# Designing an antibody Fv against a PepSY domain-containing protein

The target is a PepSY domain-containing protein from Hyphomicrobiales: MCSPAGVIAQSPLHTQPNQKEKQKLAEQIAAEGLNCPRVGVVDDAGKDDRGTMIRIHCRSLNGSASWDVRGIAAKGTDGLRFEAW

The starting Fv, numbered sequentially along each chain: VH: QVQLVQSGAEVKKPGASVKVSCKASGYTFTDYDMHWVRQAPGQGLEWMGTISPKYDILNYAQKFQGRVSMTRDTSTSTVYMELSSLRYEDTAVYYCARANGPADTPLSILFDQALDYWGQGTLVTVSS VL: QSVLTQPASVSGSPGQSITISCTGTSSDVGGSNYVSWYQQHPGKAPKLMIYEDNKRPSGVSSRFSGSKSGNTASLTISGLQAEDEADYYCFSAGSGNKSVFGGGTKLTVL

The two are predicted to dock like this:
């Protein structure tokens, strides 16, 4: 079933990171000075003039808090950039 | 059948640059990341970096940061590796190698990938 | 840039089994990273033999098996044959998500 045209709501990515990949992603986010100790679902967050974006769902270690981090894949750059959602 | 065909051998002087091409066929070019690996004569394999053709995003080995540039042309299904400021120790066979499994997210470049198909190699000789 | 530690050479007779080790650290082999193994005959490009620590690609003989324990991955070749004589490399993600090969092992079949 195709999504209706013009809907902004994002779908989960076709392939979700496994547990090893989630740990690596958390380490990369921390290396940029952001907090995402537990990585959950990752969503396609569309494109704009900065590049392709993903939405990374984060939780505290004890699970009591949640927030998002934005990953940005800018063309021609080394690695991904991260920022607070 | 997956095939990676590289450009021919090169002879360069110290201080020059070299640009090696790798043309892919037999699969959807933009769905798989591409790695570059080199091997100096009588030596082991050395990973140089990865490019995601779909997203044009990179992951370079620290040793080559500042001297290597990986690019792609999706219209010709070709990746390129350019190494500048060549030294004698850059004499090596340079391989392109495809990541196993589709890259359906920009995150693929951060994750473990095995190299399931390899080009034939390109000898680059740096000599006076 | 680091190199995973492999023995420089190993040897065995036809029909025997041999094991090649690949030792790294908790940041690469011992971490949340998969190990893959490559066979290289002289003058040829490497060929993928094992991925994800212990999986075989289609067309690779079941004589080849992989395992991992702690910071050490192992490639075991059973029923050695003359054509197994080659160089073997392990490969893993390293520190900072920068991948790394082992130093390579020359297998001689006597």
């Amino acid at each position: 079933m195709c999504s209706p045209a013009g809907v902004i709501a994002q779908s989960p990515l076709h392939t979700q990171p496994n547990q090893k990949e989630k740990q690596k992603l958390a380490e990369q986010i921390a290396a940029e000075g952001l907090n995402c100790p537990r990585v959950g679902v990752v969503d396609d967050a569309g494109k704009d003039d900065r590049g392709t974006m993903i939405r990374i769902h984060c939780r505290s270690l004890n699970g009591s808090a949640s927030w998002d981090v934005r990953g940005i894949a800018a063309k021609g750059t080394d690695g991904l950039r991260f920022e607070a959602w | 059948q997956v095939q990676l065909v590289q450009s021919g051998a090169e002879v360069k002087k110290p201080g020059a640059s070299v640009k090696v091409s790798c043309k892919a066929s037999g699969y959807t070019f933009t769905d798989y990341d591409m790695h570059w690996v080199r091997q100096a004569p009588g030596q082991g394999l050395e990973w140089m970096g990865t490019i995601s053709p779909k997203y044009d995003i990179l992951n370079y080995a620290q040793k080559f940061q500042g001297r290597v540039s990986m690019t792609r042309d999706t219209s010709t299904s070709t990746v390129y590796m350019e190494l500048s400021s060549l030294r004698y120790e850059d004499t090596a066979v340079y391989y392109c190698a495809r990541a196993n499994g589709p890259a359906d997210t920009p995150l693929s470049i951060l994750f473990d990938q095995a190299l399931d198909y390899w080009g034939q190699g390109t000898l680059v000789t740096v000599s006076s | 840039q680091s190199v995973l530690t492999q023995p420089a050479s190993v040897s065995g007779s036809p029909g025997q089994s041999i094991t090649i080790s690949c030792t790294g650290t908790s940041s690469d082999v011992g971490g949340s990273n998969y190990v893959s193994w490559y066979q290289q005959h002289p003058g040829k490009a490497p060929k993928l033999m094992i991925y994800e620590d212990n999986k075989r690609p289609s067309g690779v003989s079941s004589r080849f098996s992989g395992s991992k324990s702690g910071n050490t991955a192992s490639l075991t070749i059973s029923g050695l044959q003359a054509e197994d004589e080659a160089d073997y490399y392990c490969f893993s993600a390293g520190s900072g998500n920068k991948s790394v090969f082992g130093g390579g092992t020359k297998l001689t079949v006597l």

Every structure here is computed, and each mutation's effect is inferred from the predicted interface rather than measured.

## VL and the target helix

In round 1, VL A93D is predicted to strengthen binding. Ala93, in CDR-L3, only grazes Lys24 on the target's helix, whereas aspartate forms a salt bridge with it. That lysine already pairs with VH Asp112, and it apparently has room for another acidic partner. The variant becomes the working design.

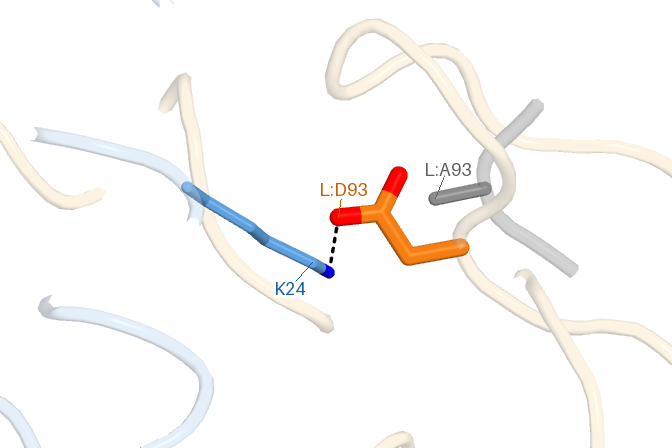
VL A93D beside target Lys24, with the old side chain gray, the new one orange and the target blue. Here and below, any dashes link polar atoms that lie close in one sampled model; some don't hold up in repeat predictions, and the text doesn't count them.

## The VH loops

Round 2 tries VH Y55G, which scores far below the working design. Tyr55, in CDR-H2, rests against Thr52 on a target strand. With glycine there is no reliable pose, suggesting that the ring helps seat the loop.

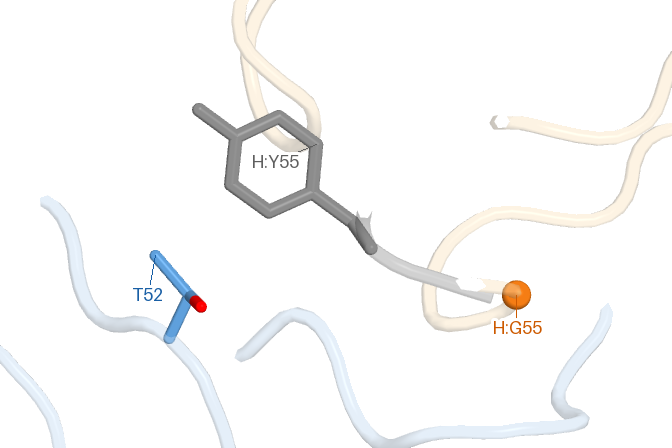
VH Y55G laid onto the earlier pose, near target Thr52.

VH T105S, in round 3, scores above the working design and is carried forward. Threonine and serine at this CDR-H3 position both lie against target Leu13, so the contacts do not explain the gain.

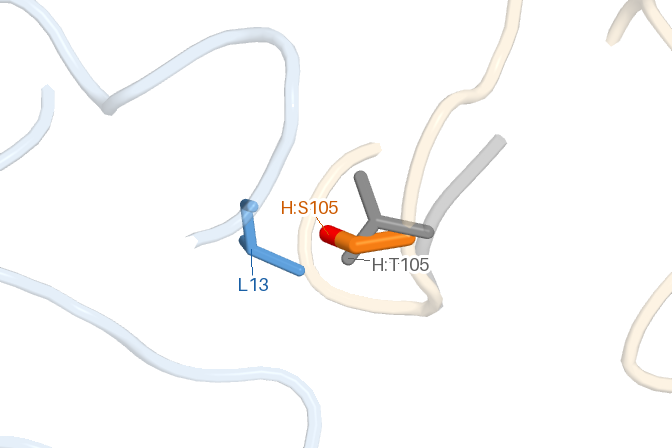
VH T105S next to target Leu13.

Round 4 combines VH Y55F+P102E+A103S, leaves predicted binding about unchanged and is not kept. Phenylalanine meets target Thr52 as tyrosine does, hinting that the hydroxyl is dispensable. CDR-H3 positions 102 and 103 make no lasting target contact before or after.

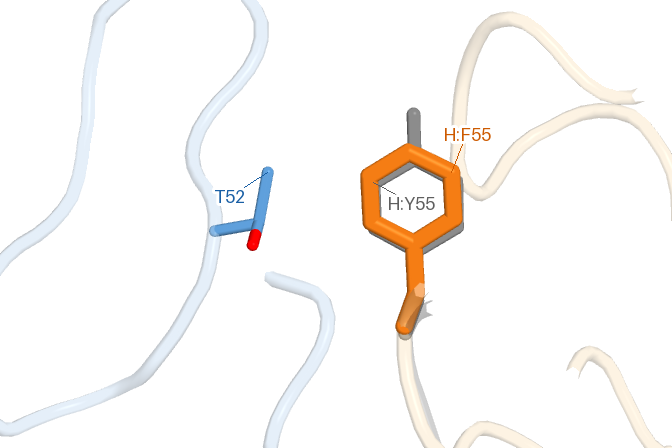
VH Y55F beside target Thr52.

In round 5, VH Y55L+D104H+D112Y is predicted to weaken binding greatly. Leucine hardly reaches target Thr52. In CDR-H3, His104 trades aspartate's hydrogen bond to target Thr15 for one to Glu21, and Tyr112 gives up the salt bridge to target Lys24. The pose shifts, and no single mutation can be blamed.

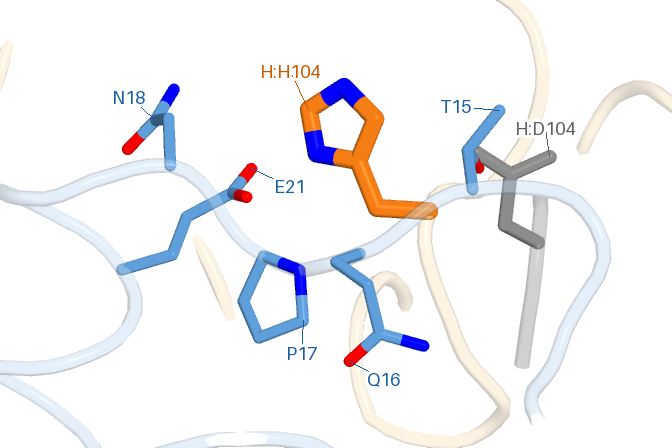
VH D104H near target Thr15 and Glu21, with the old binder laid onto the new pose.

Round 6 tests VH P102E alone, and it scores level with the working design. Neither side chain holds on to the target, which probably explains the indifference. Proline stays.

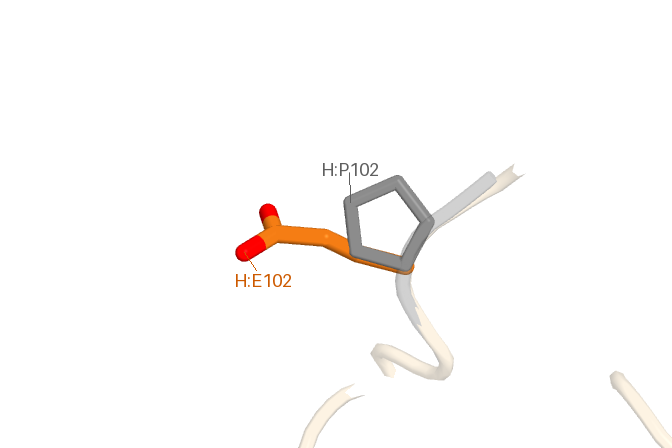
VH P102E, with no target residue close enough to be drawn.

VH D56T, in round 7, is predicted to weaken binding sharply. In CDR-H2, Asp56 lies against target Lys75 and hydrogen-bonds to the Gly76 backbone through both its side chain and its main chain. Threonine loses all this and merely brushes target Ala74, while VH Leu58 loses its backbone bond to target Thr77. A shorter, branched, uncharged residue seems unable to keep the two loops aligned.

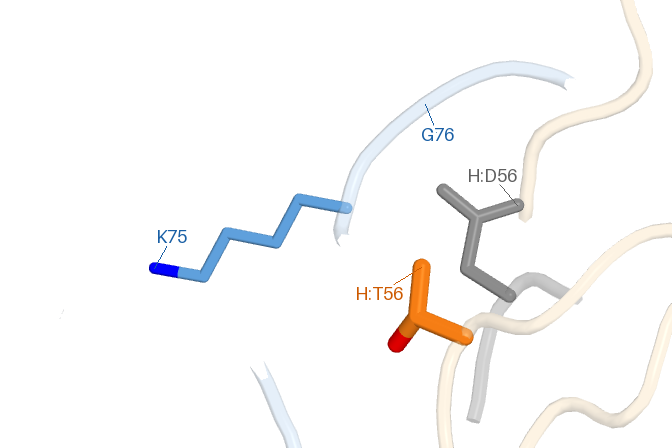
VH D56T beside target Lys75 and Gly76.

## Loops from both chains

Round 8 brings VH S105I with VL Y34N+N97R, and the variant scores far below the working design. Ile105 contacts target Thr15 instead of Leu13. In CDR-L1, Asn34 hydrogen-bonds to target Lys20, where tyrosine packed. In CDR-L3, Arg97 keeps contact with target Gln28 and adds a salt bridge to Glu32 and a hydrogen bond to the Leu80 backbone. However, the pose moves, and VH Tyr55 and Asp56 lose contacts. New bonds may not repay a dislodged CDR-H2.

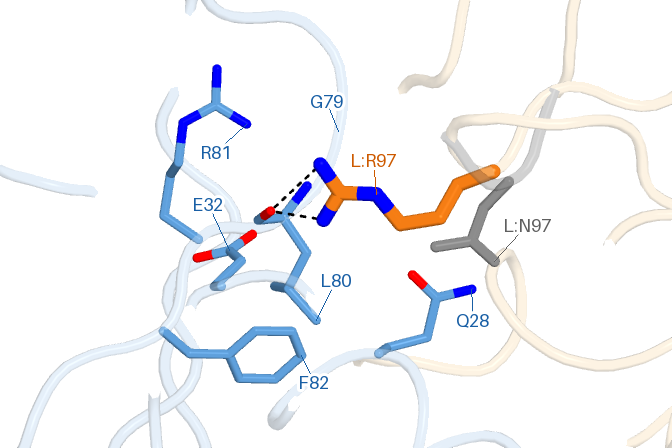
VL N97R near target Gln28, Glu32 and Leu80, with the old binder laid onto the new pose.

In round 9, VH Y55N+I57Y with VL Y34N is predicted to weaken binding severely. The original residues pack on the target: Tyr55 on Thr52, Ile57 on Ala73, Gly79 and Leu80, and Tyr34 on Lys20. The variant has no dependable pose. Losing the ring at VH 55 echoes round 2, though the other mutations may contribute.

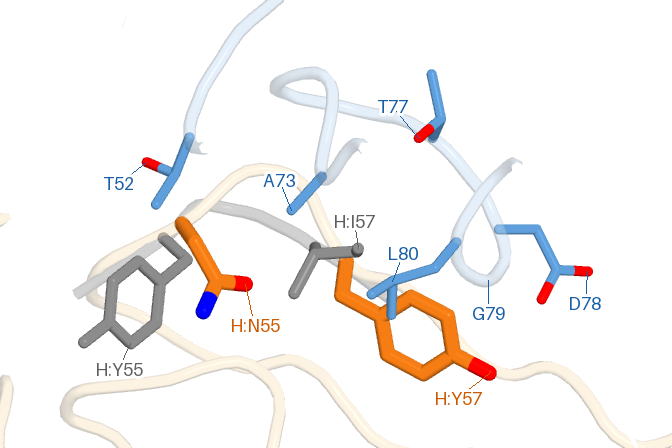
VH Y55N+I57Y laid onto the earlier pose, near target Thr52, Ala73, Gly79 and Leu80.

With VH S52N+Y55F+A103S, round 10 is predicted to strengthen binding, and all three mutations enter the working design. Phe55 preserves the contact with target Thr52, while VH positions 52 and 103 have no stable target contact in either form. Nearby, VH Asp104 rearranges to hydrogen-bond with the backbone of target His14 and Thr15. Rounds 4 and 6 hint that S52N matters, perhaps by shaping CDR-H2, but it is never tested alone.

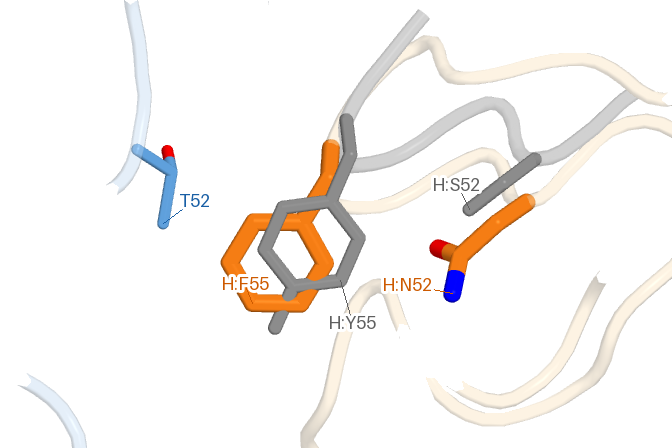
VH S52N+Y55F, with target Thr52.

Round 11, VH D56F+D104Y with VL D93A, scores far below the new working design. Phe56 and Tyr104 still pack, on target Lys75 and Thr15 respectively, but lose the aspartates' hydrogen bonds to the target backbone. Ala93 gives up the salt bridge to target Lys24. Nonpolar contact appears a poor substitute for these polar links, although their separate costs are unknown.

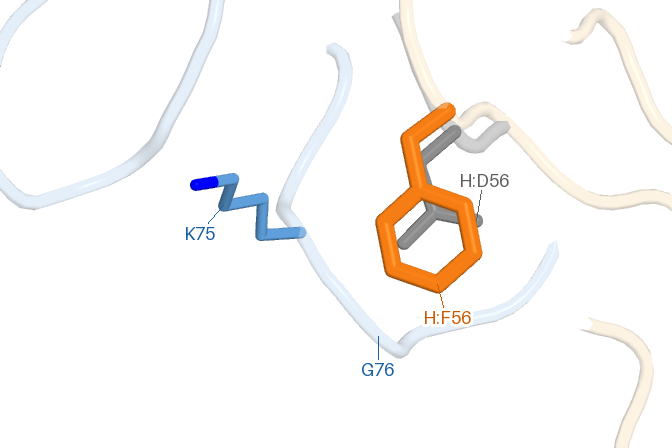
VH D56F beside target Lys75 and Gly76.

A large predicted weakening follows VH I57Y+L58A with VL D93I in round 12. Tyr57 keeps isoleucine's contacts and also reaches target Leu80. Ala58 loses leucine's packing on target Gly76 and Thr77, along with the backbone bond to Thr77, and VH Asp56 loses its bonds to target Gly76. Ile93 cannot pair with the charge of target Lys24. Either the loosened loop or the missing salt bridge could contribute.

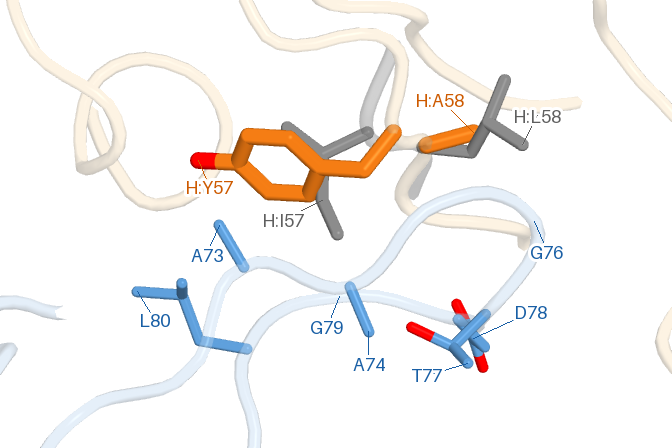
VH I57Y+L58A along the target stretch from Ala73 to Leu80.

In round 13, VL N97L scores below the working design. Asn97 at this stage hydrogen-bonds to target Lys24 and Gln28. Leucine is similar in size and touches both, but cannot make those bonds, so this face of the helix seems to prefer a polar partner.

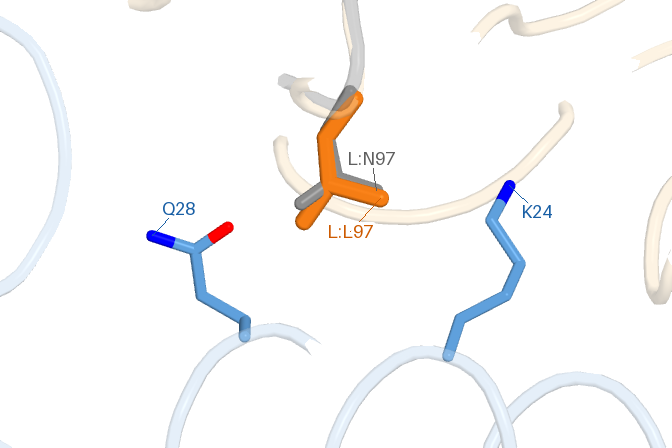
VL N97L beside target Lys24 and Gln28.

## Packing around CDR-H3

Round 14 introduces VH D104Y+F111Y with VL S32W and is predicted to weaken binding. Tyr104 leans on target Leu13 instead of bonding to the His14 and Thr15 backbone. Tyr111 keeps phenylalanine's packing on target Pro17 and Glu21, and Trp32, in CDR-L1, adds target Lys20 to serine's contact with Gln23. VL Asn97 also loses its bond to target Gln28. The added bulk apparently fails to offset the lost hydrogen bonds.

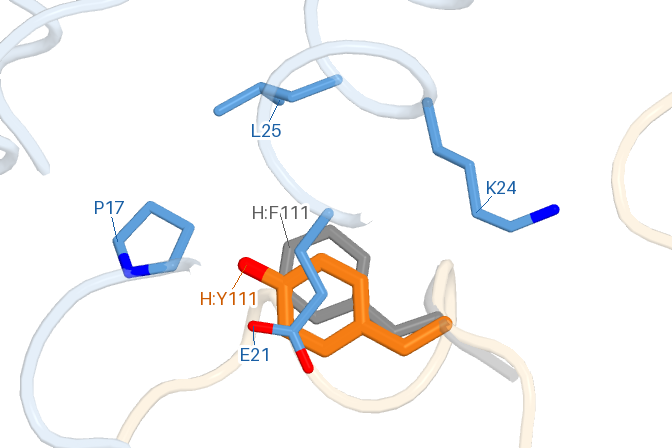
VH F111Y near target Pro17, Glu21, Lys24 and Leu25.

VH L107I+I109S+F111W, in round 15, scores well below the working design, a large drop. Ile107 leaves target Leu25 for Pro17, Val42 and Ile54, while Ser109 loses isoleucine's hold on target Gly79 and Leu80. Trp111 keeps the old packing and adds a hydrogen bond to target His14. The pose shifts and CDR-H2 loses contacts, suggesting that the shapes of these hydrophobic residues help position the whole Fv.

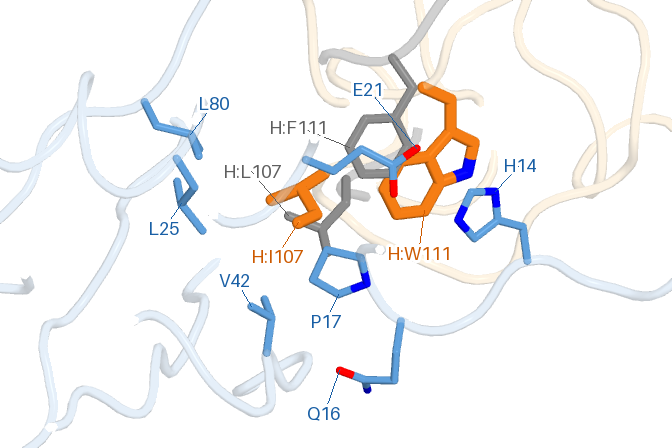
VH L107I+F111W near target His14, Pro17, Leu25 and Val42, with the old binder laid onto the new pose.

In round 16, VH D104N+L110V+F111R is predicted to weaken binding drastically. The mutations neutralize Asp104, shorten the leucine that covers target Leu80 and Phe82, and replace the ring over target Pro17 and Glu21 with a charged chain. No trustworthy pose emerges, so the cause cannot be narrowed down.

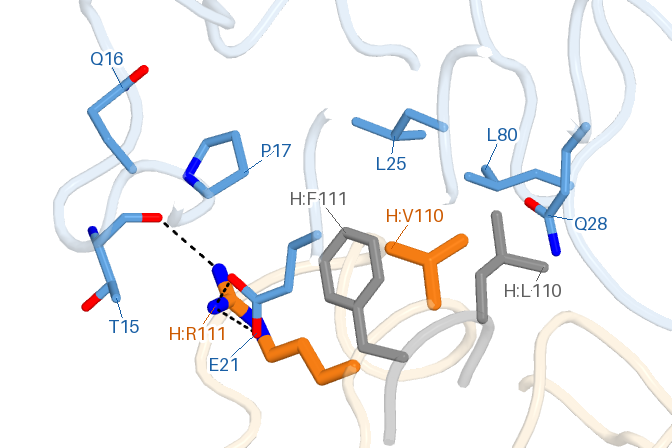
VH L110V+F111R near target Pro17, Glu21 and Leu80.

## CDR-H2 and the target strand

Round 17 makes the single mutation VH F55R, which scores far below the working design. Phenylalanine packs on target Thr52, but with arginine the complex has no convincing pose. A long, flexible, charged side chain seems no substitute for a flat ring.

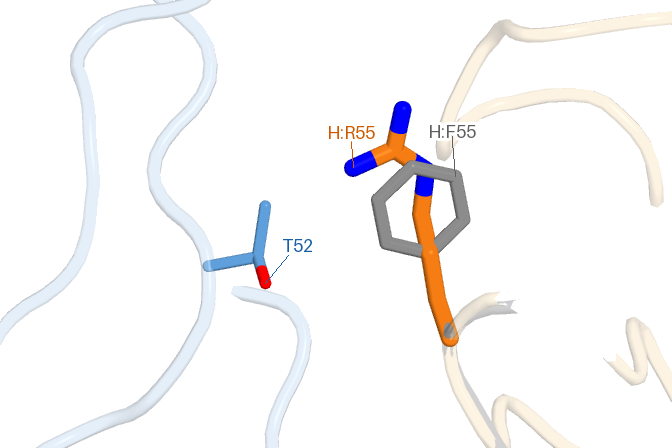
VH F55R laid onto the earlier pose, near target Thr52.

In round 18, VH F55L is predicted to weaken binding greatly. Leucine still touches target Thr52, yet VH Asp56, Ile57 and Tyr60 lose contacts with target Gly76, Gly79 and Asp78, respectively. Hydrophobicity alone appears insufficient, and the aromatic shape may brace the neighboring residues.

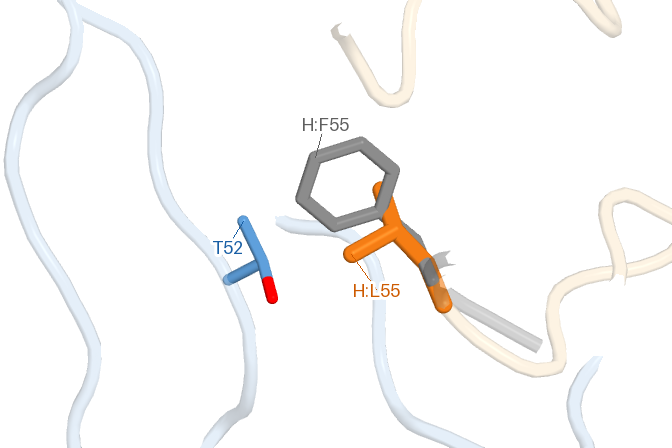
VH F55L beside target Thr52.

## What the target asks of a binder

The best design is the one from round 10, carrying VH S52N+Y55F+A103S+T105S and VL A93D. It scores far above the starting Fv, with a confidently predicted interface.

Its sequence: VH: QVQLVQSGAEVKKPGASVKVSCKASGYTFTDYDMHWVRQAPGQGLEWMGTINPKFDILNYAQKFQGRVSMTRDTSTSTVYMELSSLRYEDTAVYYCARANGPSDSPLSILFDQALDYWGQGTLVTVSS VL: QSVLTQPASVSGSPGQSITISCTGTSSDVGGSNYVSWYQQHPGKAPKLMIYEDNKRPSGVSSRFSGSKSGNTASLTISGLQAEDEADYYCFSDGSGNKSVFGGGTKLTVL

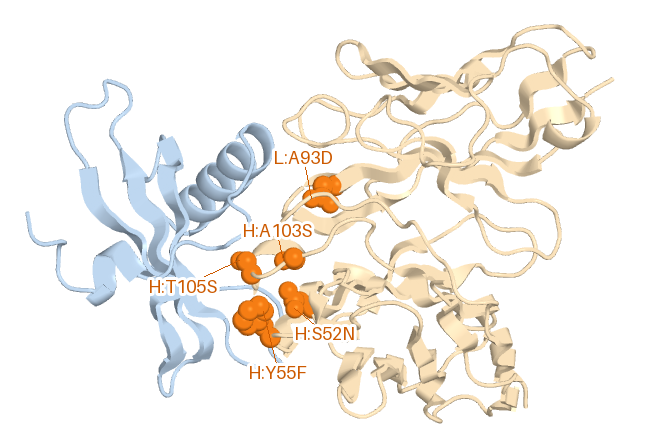
The final complex, with the target pale blue, the binder pale orange and the side chains that differ from the start as orange spheres.

In CDR-H2, the predictions favor phenylalanine or tyrosine at VH 55, over target Thr52, and aspartate at VH 56, bonded to target Gly76. VH Ile57 and Leu58 extend this contact along the target loop.

In CDR-H3, they favor serine over threonine at VH 105. They also support keeping Asp104 against the target's His14 and Thr15 backbone, and hydrophobic Leu107, Ile109, Leu110 and Phe111 over target Pro17, Leu25, Leu80 and Phe82, though these positions are changed only in combinations.

At the target helix, they favor acidic and polar partners: VL Asp93 and VH Asp112 for Lys24, and VL Asn97 for Lys24 and Gln28.

The predictions argue against nonaromatic residues at VH 55, against trading hydrogen bonds or salt bridges for bulk, and against new contacts that come at the expense of CDR-H2's fit.